A binder to this site on ParB, a bacterial chromosome partitioning protein, has to cover exposed nonpolar side chains while accommodating the charged groups and open loop backbone around them. Burying the former releases ordered water, but burying the latter is costly unless they gain polar partners. Every structure and every effect on binding described here is a computed prediction rather than a measurement.

The target sequence is: MRQQYHFRLSDEGLLSWDVFRLIRLTADLPVKQVALGDINELDEAFWYDLGGAKPTCRNVLEHAKLINQADLSYPIILCHQGRVMDGMHRVCKAKMLGHTSISAVQFTEHIAPDHIGVEAEQLPY

The starting design, an 89-residue minibinder, is: VSDSFDDFIERLYKYFSEYGDNNGKYLFKSKSELKSFFRDNFKSGDPDAFADAILKLFKKLGYSDEFAKFFLYFFYRNLDEFKEAFKNQ

Predicted starting complex, target first:
Amino acid sequence: MRQQYHFRLSDEGLLSWDVFRLIRLTADLPVKQVALGDINELDEAFWYDLGGAKPTCRNVLEHAKLINQADLSYPIILCHQGRVMDGMHRVCKAKMLGHTSISAVQFTEHIAPDHIGVEAEQLPY
Amino acid sequence: VSDSFDDFIERLYKYFSEYGDNNGKYLFKSKSELKSFFRDNFKSGDPDAFADAILKLFKKLGYSDEFAKFFLYFFYRNLDEFKEAFKNQ
Repeated sequence: MRQQYHFRLSDEGLLSWDVFRLIRLTADLPVKQVALGDINELDEAFWYDLGGAKPTCRNVLEHAKLINQADLSYPIILCHQGRVMDGMHRVCKAKMLGHTSISAVQFTEHIAPDHIGVEAEQLPY
Repeated sequence: VSDSFDDFIERLYKYFSEYGDNNGKYLFKSKSELKSFFRDNFKSGDPDAFADAILKLFKKLGYSDEFAKFFLYFFYRNLDEFKEAFKNQ
């Protein structure tokens, strides 16, 4: 449901990026292959580290459905430091299929959040 | 000649027919409906306005965020084609 925003915690509160804006900004960036071994988020509590969601069996089931439905024909989005901003379900699908790499676009500079210190439920959708 | 616009609409309609089926709910029931939607929502030449209009339609019909992202990637990476189709309208 909230796949429209990418979130990170910061000293200034919750940071959020509108993923639709990120897609617009990356349209002219070259697509490259990134090794799945370099995507550290595979070993992190990526969907659960913000304190709101719990990895219940129902929650895990919903993520499994999203992984199964993921479309590898479009690239994931990486920040300038190589961290995932969009496409974690695609990363998981590529891993499950036995791929060693995934198509990505990567920003060359820091992209300012759309919102700082705004709770997820208060964001425009 | 307007052949390029009709050809563009046909290709776009095939795209929505192939990828846009949501439990028998199609985004557009005909090429004419798609053509009207395109004209109504791209007339300003503002691609962001068109993208916003089609995202609202996706939400109204219950399409997934994953489908919306796929379409936006397709749309913005082919934006010159969309702009040319409108000019040839």

The binder's fourth helix supplies most of the interface, lying across target Phe20, Ile23 and Tyr74. Each variant is made from the incumbent, the best design so far, and compared with it. Mutated residues always belong to the binder.

The first variant combines Tyr73→Lys and Tyr76→Phe. Tyr73 rests against target Ile23, Tyr74 and Pro75, and Tyr76 against target Arg24. The pair is predicted to be strongly deleterious, and no reliable complex emerges. A charged lysine is probably a poor substitute for a ring on this largely nonpolar patch, although the two mutations cannot be separated.

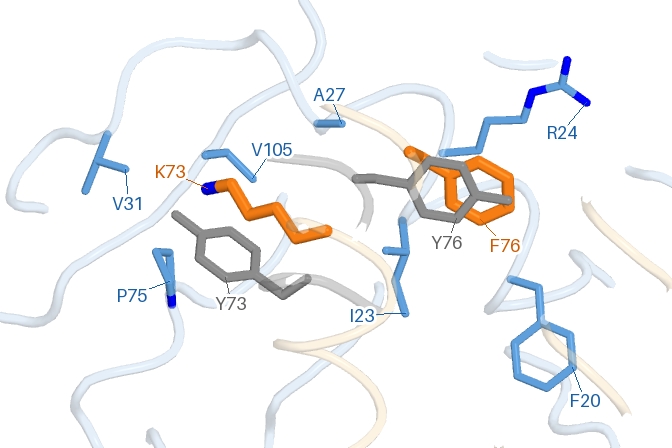
Tyr73→Lys and Tyr76→Phe near target Ile23, Arg24 and Pro75, with old side chains in gray, new ones in orange and target residues in blue. Only one of the repeated predictions is pictured each time, with dashes for its possible hydrogen bonds; some don't hold up in repeat predictions, and the text doesn't count them.

Ala51→Lys alters a residue with no persistent target contact, while Glu66→Lys replaces one that grazes target Gln3, Ala70 and Tyr74. Predicted affinity falls sharply, again without a dependable binding geometry. Both mutations add positive charge, which at position 66 may be unwelcome near target Arg90.

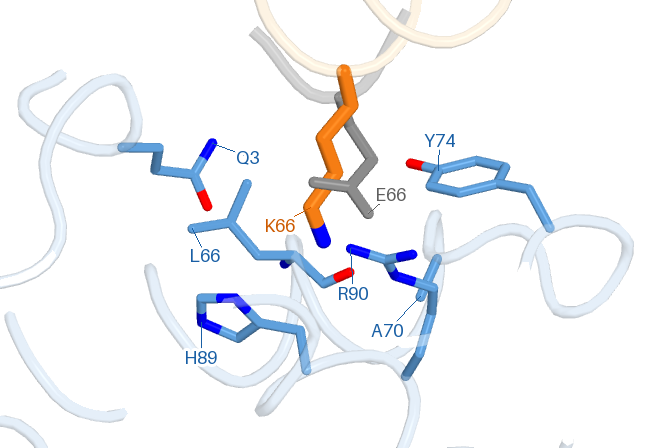
Glu66→Lys, overlaid on the earlier design's pose, near target Gln3, Ala70, Tyr74 and Arg90.

Next come Ala68→Pro, at a residue just brushing target Phe20, and Tyr76→Ile, at the ring beside target Arg24. This variant is predicted to bind more weakly. Ile76 reaches both Ile23 and Arg24 of the target, but Pro68 makes no lasting contact, and binder Arg77 loses its hydrogen bonds to the backbone of target Thr26 and Ala27. Proline lacks the amide hydrogen that a helix needs, so it may distort the binding helix.

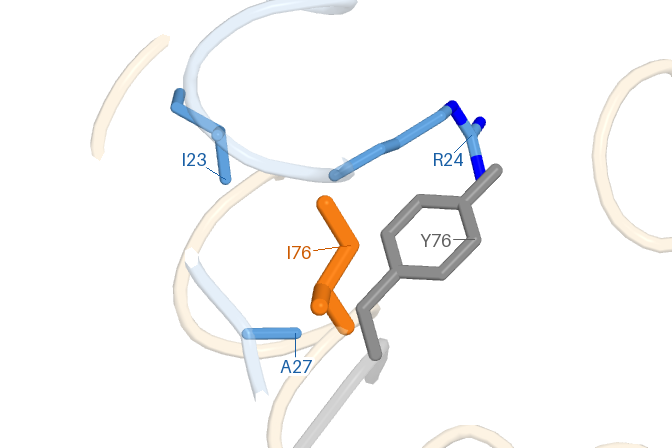
Tyr76→Ile beside target Ile23, Arg24 and Ala27.

Glu66→Trp enlarges the lightly engaged glutamate, and Arg77→Ile removes a side chain that hydrogen-bonds to the backbone of target Thr26, Ala27 and Leu29. The variant comes out far behind in the prediction and cannot be placed reliably. Isoleucine has no side-chain donors for those carbonyls, a plausible cause, though losing the acid at 66 may also matter.

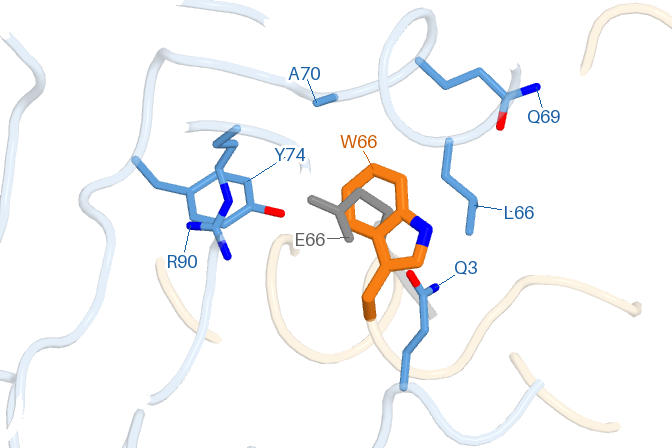
Glu66→Trp, overlaid on the earlier design's pose, near target Gln3, Leu66, Tyr74 and Arg90.

Leu72→Met changes a residue lying against target Phe20 and Ile23, and Tyr76→Trp changes the neighbor of target Arg24. Together they are predicted to be beneficial, and this variant becomes the incumbent. Both new residues keep the same partners, while binder Glu66 gains contact with target Leu66. The broader indole may cover the arginine better, or flexible methionine may fit the nonpolar surface more closely.

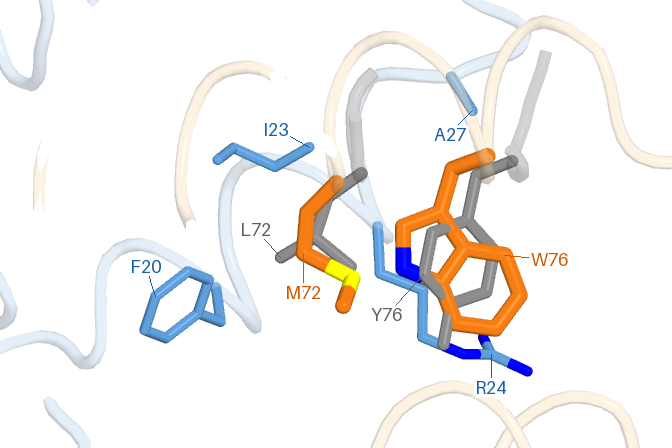
Leu72→Met and Tyr76→Trp against target Phe20, Ile23 and Arg24.

Asp65→Val removes a residue that touches target Gln3 and hydrogen-bonds to its backbone, and Met72→Tyr puts a ring by target Phe20 and Ile23. The combination is predicted to be neutral, so the incumbent stays. Tyr72 keeps both partners, and Val65 meets target Met1 and Gln4. The binder repositions, gaining contacts with Met1 that may offset those lost at target Leu66, Asp71 and Ile23.

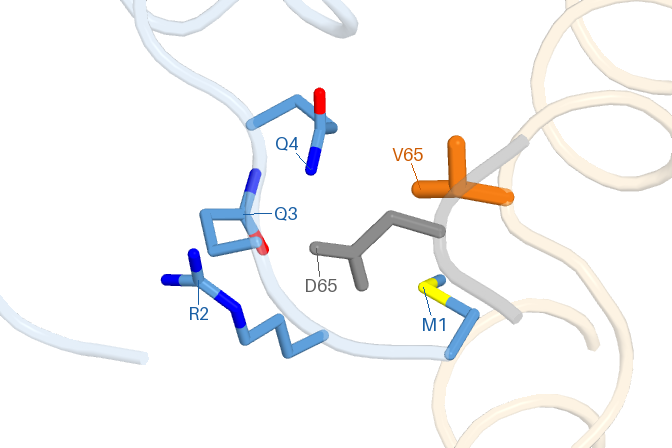
Asp65→Val beside target Met1, Arg2, Gln3 and Gln4.

Lys59→Ala shortens a residue that skims target Gln4 and Tyr125, while Glu66→Lys reverses the charge next to target Leu66. Predicted affinity falls. Ala59 touches target Met1, and Lys66 touches target Asp71 and hydrogen-bonds to the backbone of target Gln69, but binder Asp65 loses its backbone partner. Lysine can thus be accommodated at 66, yet both variants containing it lose ground, suggesting a preference for the acid.

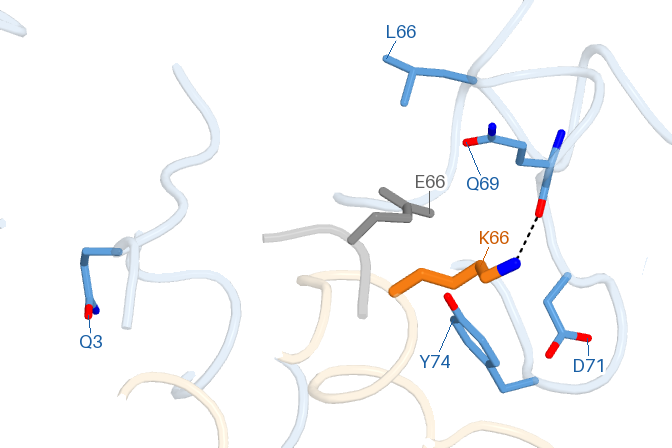
Glu66→Lys near target Leu66, Gln69, Asp71 and Tyr74.

Asp48→Thr removes a salt bridge to target Arg24, and Glu66→Arg introduces another base beside target Leu66. The variant is predicted to bind much more weakly. Thr48 has no regular partner, Arg66 only grazes target Gln69, and the binder moves, losing contacts with target Gln3, Ile23 and Tyr74. Positive charge at 66 is again suspect, although the missing salt bridge confounds the comparison.

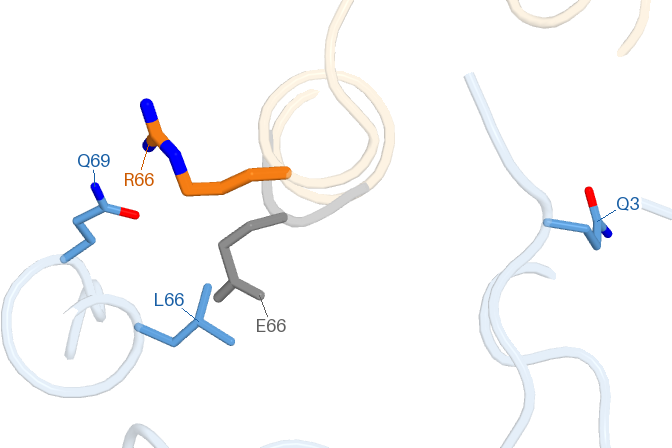
Asp48→Thr is paired with the mutation shown here, Glu66→Arg, near target Gln3, Leu66 and Gln69.

Asp65→His revisits the partner of target Gln3, while Phe70→Ala removes a ring touching target Ala70, Asp71, Tyr74 and Arg90. This variant comes out ahead in the prediction and replaces the incumbent. His65 lies against target Met1, Arg2 and Gln4 and hydrogen-bonds to the Arg2 backbone. Ala70 of the binder retains only target Tyr74, but binder Glu66 now reaches target Ala70 and Asp71, hydrogen-bonding to the latter's backbone. The smaller residue may make room for the glutamate, though neither mutation can be credited alone.

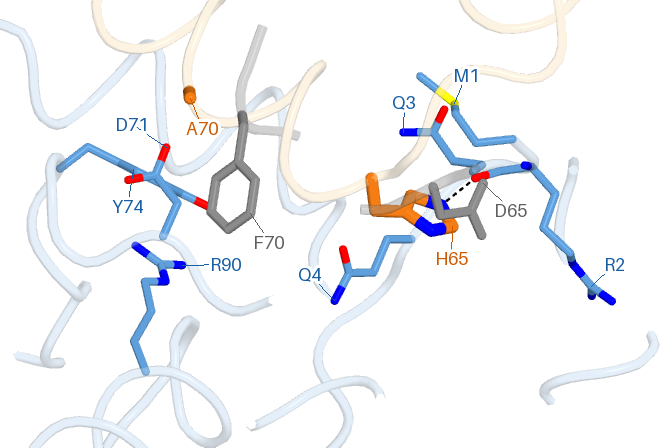
Asp65→His and Phe70→Ala with target Met1 through Gln4, Asp71, Tyr74 and Arg90.

Tyr73→Phe deletes the hydroxyl from the ring against target Tyr74 and Pro75, and Phe82→Leu changes a residue outside the interface. The pair is predicted to be deleterious. Phe73 keeps both partners and Leu82 gains none, while binder Lys69 loses some contact with target Gln4. These small differences do not readily explain the result.

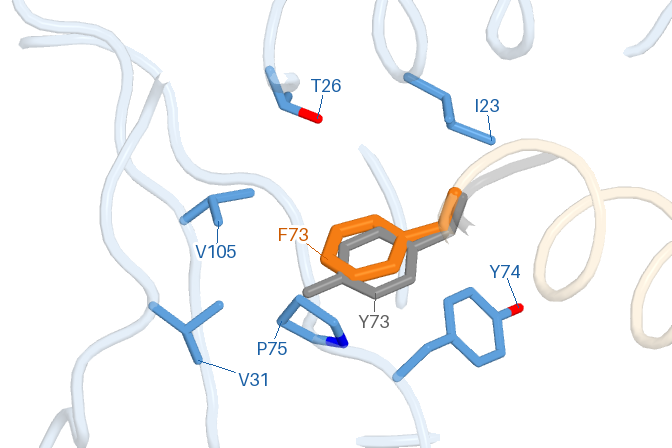
Tyr73→Phe near target Ile23, Tyr74 and Pro75.

The same Tyr73→Phe mutation is then paired with Leu79→Ile, at another position with no regular target partner. Predicted affinity is essentially unchanged, and the incumbent remains. Phe73 and Lys69 behave as before, and binder Ala68 picks up target Met1. The hydroxyl therefore seems dispensable, and the previous loss may owe more to Phe82→Leu, perhaps through the binder's own packing.

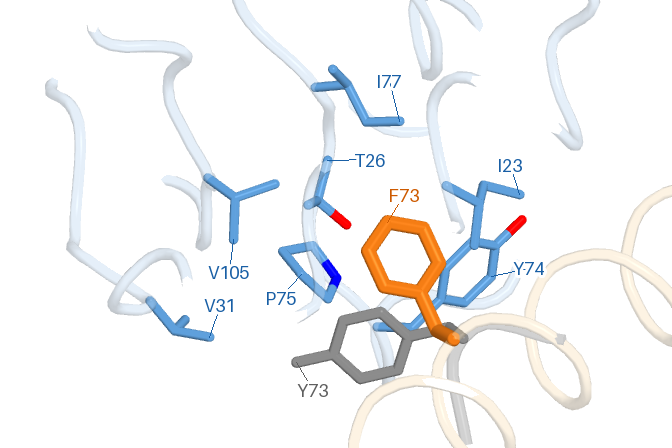
Tyr73→Phe among target Ile23, Tyr74, Pro75 and Ile77.

Asp48→Tyr replaces the salt-bridge partner of target Arg24, and Tyr73→Gly strips away the ring on target Tyr74 and Pro75. Binding is predicted to be far weaker. Tyr48 still touches the arginine, but Gly73 merely brushes target Ile23, and binder Glu66 loses its hold on target Asp71 and Tyr74. Glycine probably leaves a gap and makes the helix less stable.

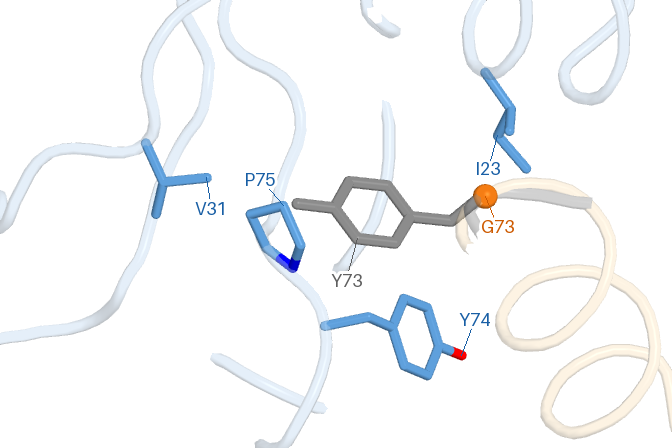
Tyr73→Gly near target Ile23, Val31, Tyr74 and Pro75.

Asp48→Ser also alters the partner of target Arg24, this time with Phe58→Ile at a residue in marginal contact with target Met1. The variant is predicted to be neutral and is not kept. Ser48 leaves the interface, and Ile58 remains marginal. The salt bridge appears expendable, which suggests that the large losses with Thr48 and Tyr48 arose mainly from their companion mutations at 66 and 73.

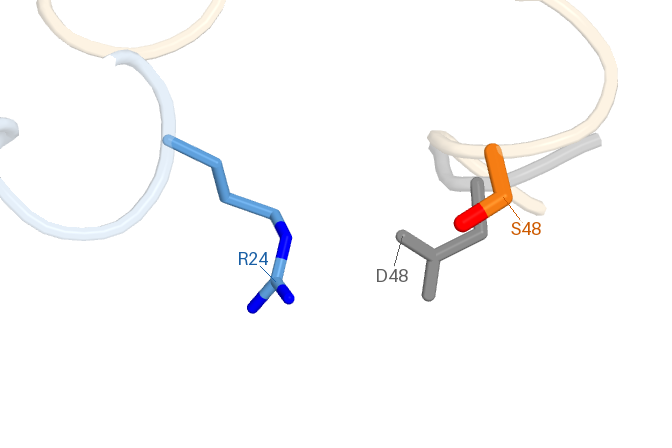
Asp48→Ser beside target Arg24.

Ala68→Asn changes a residue against target Phe20, and Lys69→Asn shortens a central side chain. That lysine runs along target Val19, Phe20, Ile23 and Tyr74, hydrogen-bonds to Gln4 and forms a salt bridge with Asp86, despite the nearby positive charge of Arg90. The variant comes out behind in the prediction. Asn68 still touches Phe20, and Asn69 keeps Gln4, Ile23 and Tyr74, but the salt bridge is gone and binder His65 loses target Arg2. Asparagine probably lacks the reach and charge that this position uses.

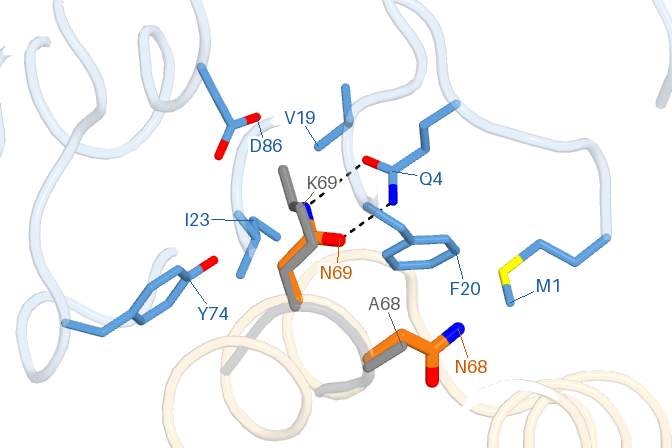
Lys69→Asn and Ala68→Asn near target Gln4, Phe20, Ile23 and Asp86.

Lys69→Met removes the charge facing target Asp86, while Arg77→Gln shortens the donor to the backbone of target Thr26, Ala27 and Leu29. These mutations are predicted to be strongly deleterious. Met69 preserves contact with target Val19, Phe20 and Ile23 but has no polar partners, and Gln77 scarcely reaches Thr26 and Ala27. Nonpolar contact apparently cannot compensate for losing both polar anchors, whose separate contributions remain unresolved.

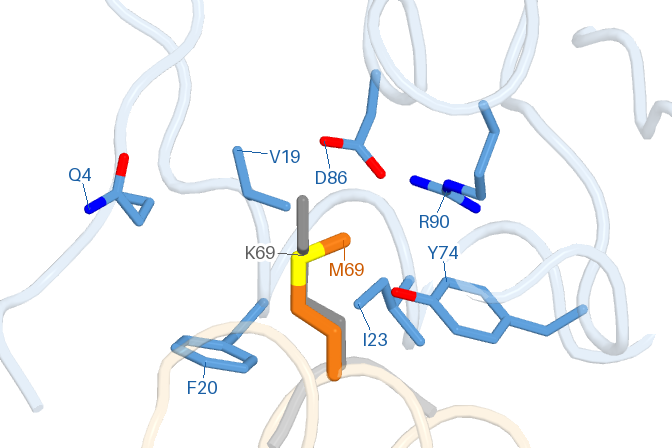
Lys69→Met near target Val19, Phe20, Ile23, Asp86 and Arg90.

Asn22→Lys changes a first-helix residue away from the target, and Tyr63→Ile changes a loop residue whose backbone hydrogen-bonds to that of target Met1. This variant is predicted to bind more tightly and becomes the incumbent. Lys22 stays out of the interface, and Ile63 keeps the backbone bond. Binder Phe58 and Ala68 gain contact with Met1, and binder Phe74 with target Tyr74. Any benefit is probably indirect, since neither new side chain gains a partner.

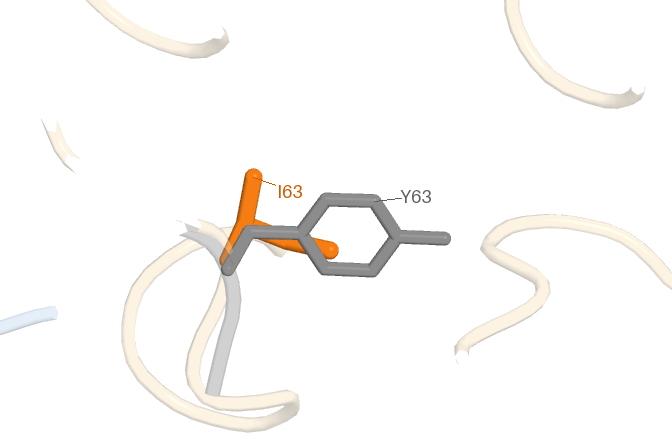
Tyr63→Ile, with no target residue close enough to be drawn.

The best design overall thus carries Asn22→Lys, Tyr63→Ile, Asp65→His, Phe70→Ala, Leu72→Met and Tyr76→Trp. It comes out far ahead of the starting design in the prediction, with a confidently modelled interface.

Its sequence is: VSDSFDDFIERLYKYFSEYGDKNGKYLFKSKSELKSFFRDNFKSGDPDAFADAILKLFKKLGISHEFAKAFMYFFWRNLDEFKEAFKNQ

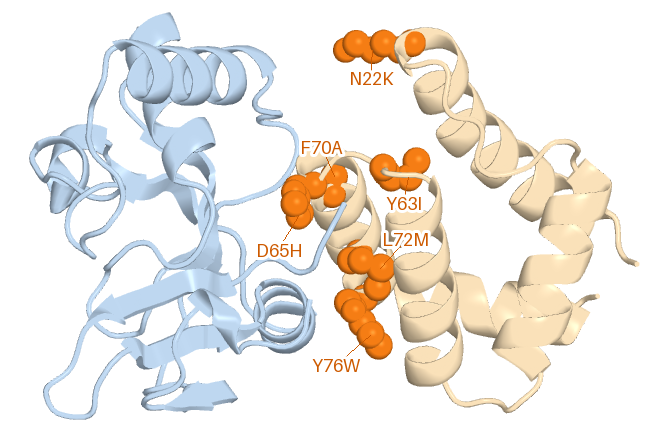
The final complex, with the target in pale blue, the binder in pale orange and side chains that differ from the start as orange spheres.

The predictions favor a helix that covers the target's nonpolar surface and anchors itself through polar groups alongside. Binder Leu55 and Met72 cover target Phe20, Trp76 lies against target Arg24, and position 73 calls for an aromatic ring, tyrosine or phenylalanine, on target Tyr74 and Pro75. Lys69 supplies both a long aliphatic stem and a charge for target Asp86, while Arg77 donates hydrogen bonds to the backbone of target Thr26 and Leu29. Position 66 favors glutamate, which in the final model bonds to target Asp71 and Tyr74 and forms a salt bridge with Arg90. A small residue at 70 is favored together with histidine at 65, which engages the target's N-terminus.

The salt bridge from binder Asp48 appears optional. The predictions argue against basic or bulky replacements at 66, proline at 68, lysine or glycine at 73, and uncharged replacements for Lys69 or Arg77, although each of these was evaluated only alongside a second mutation.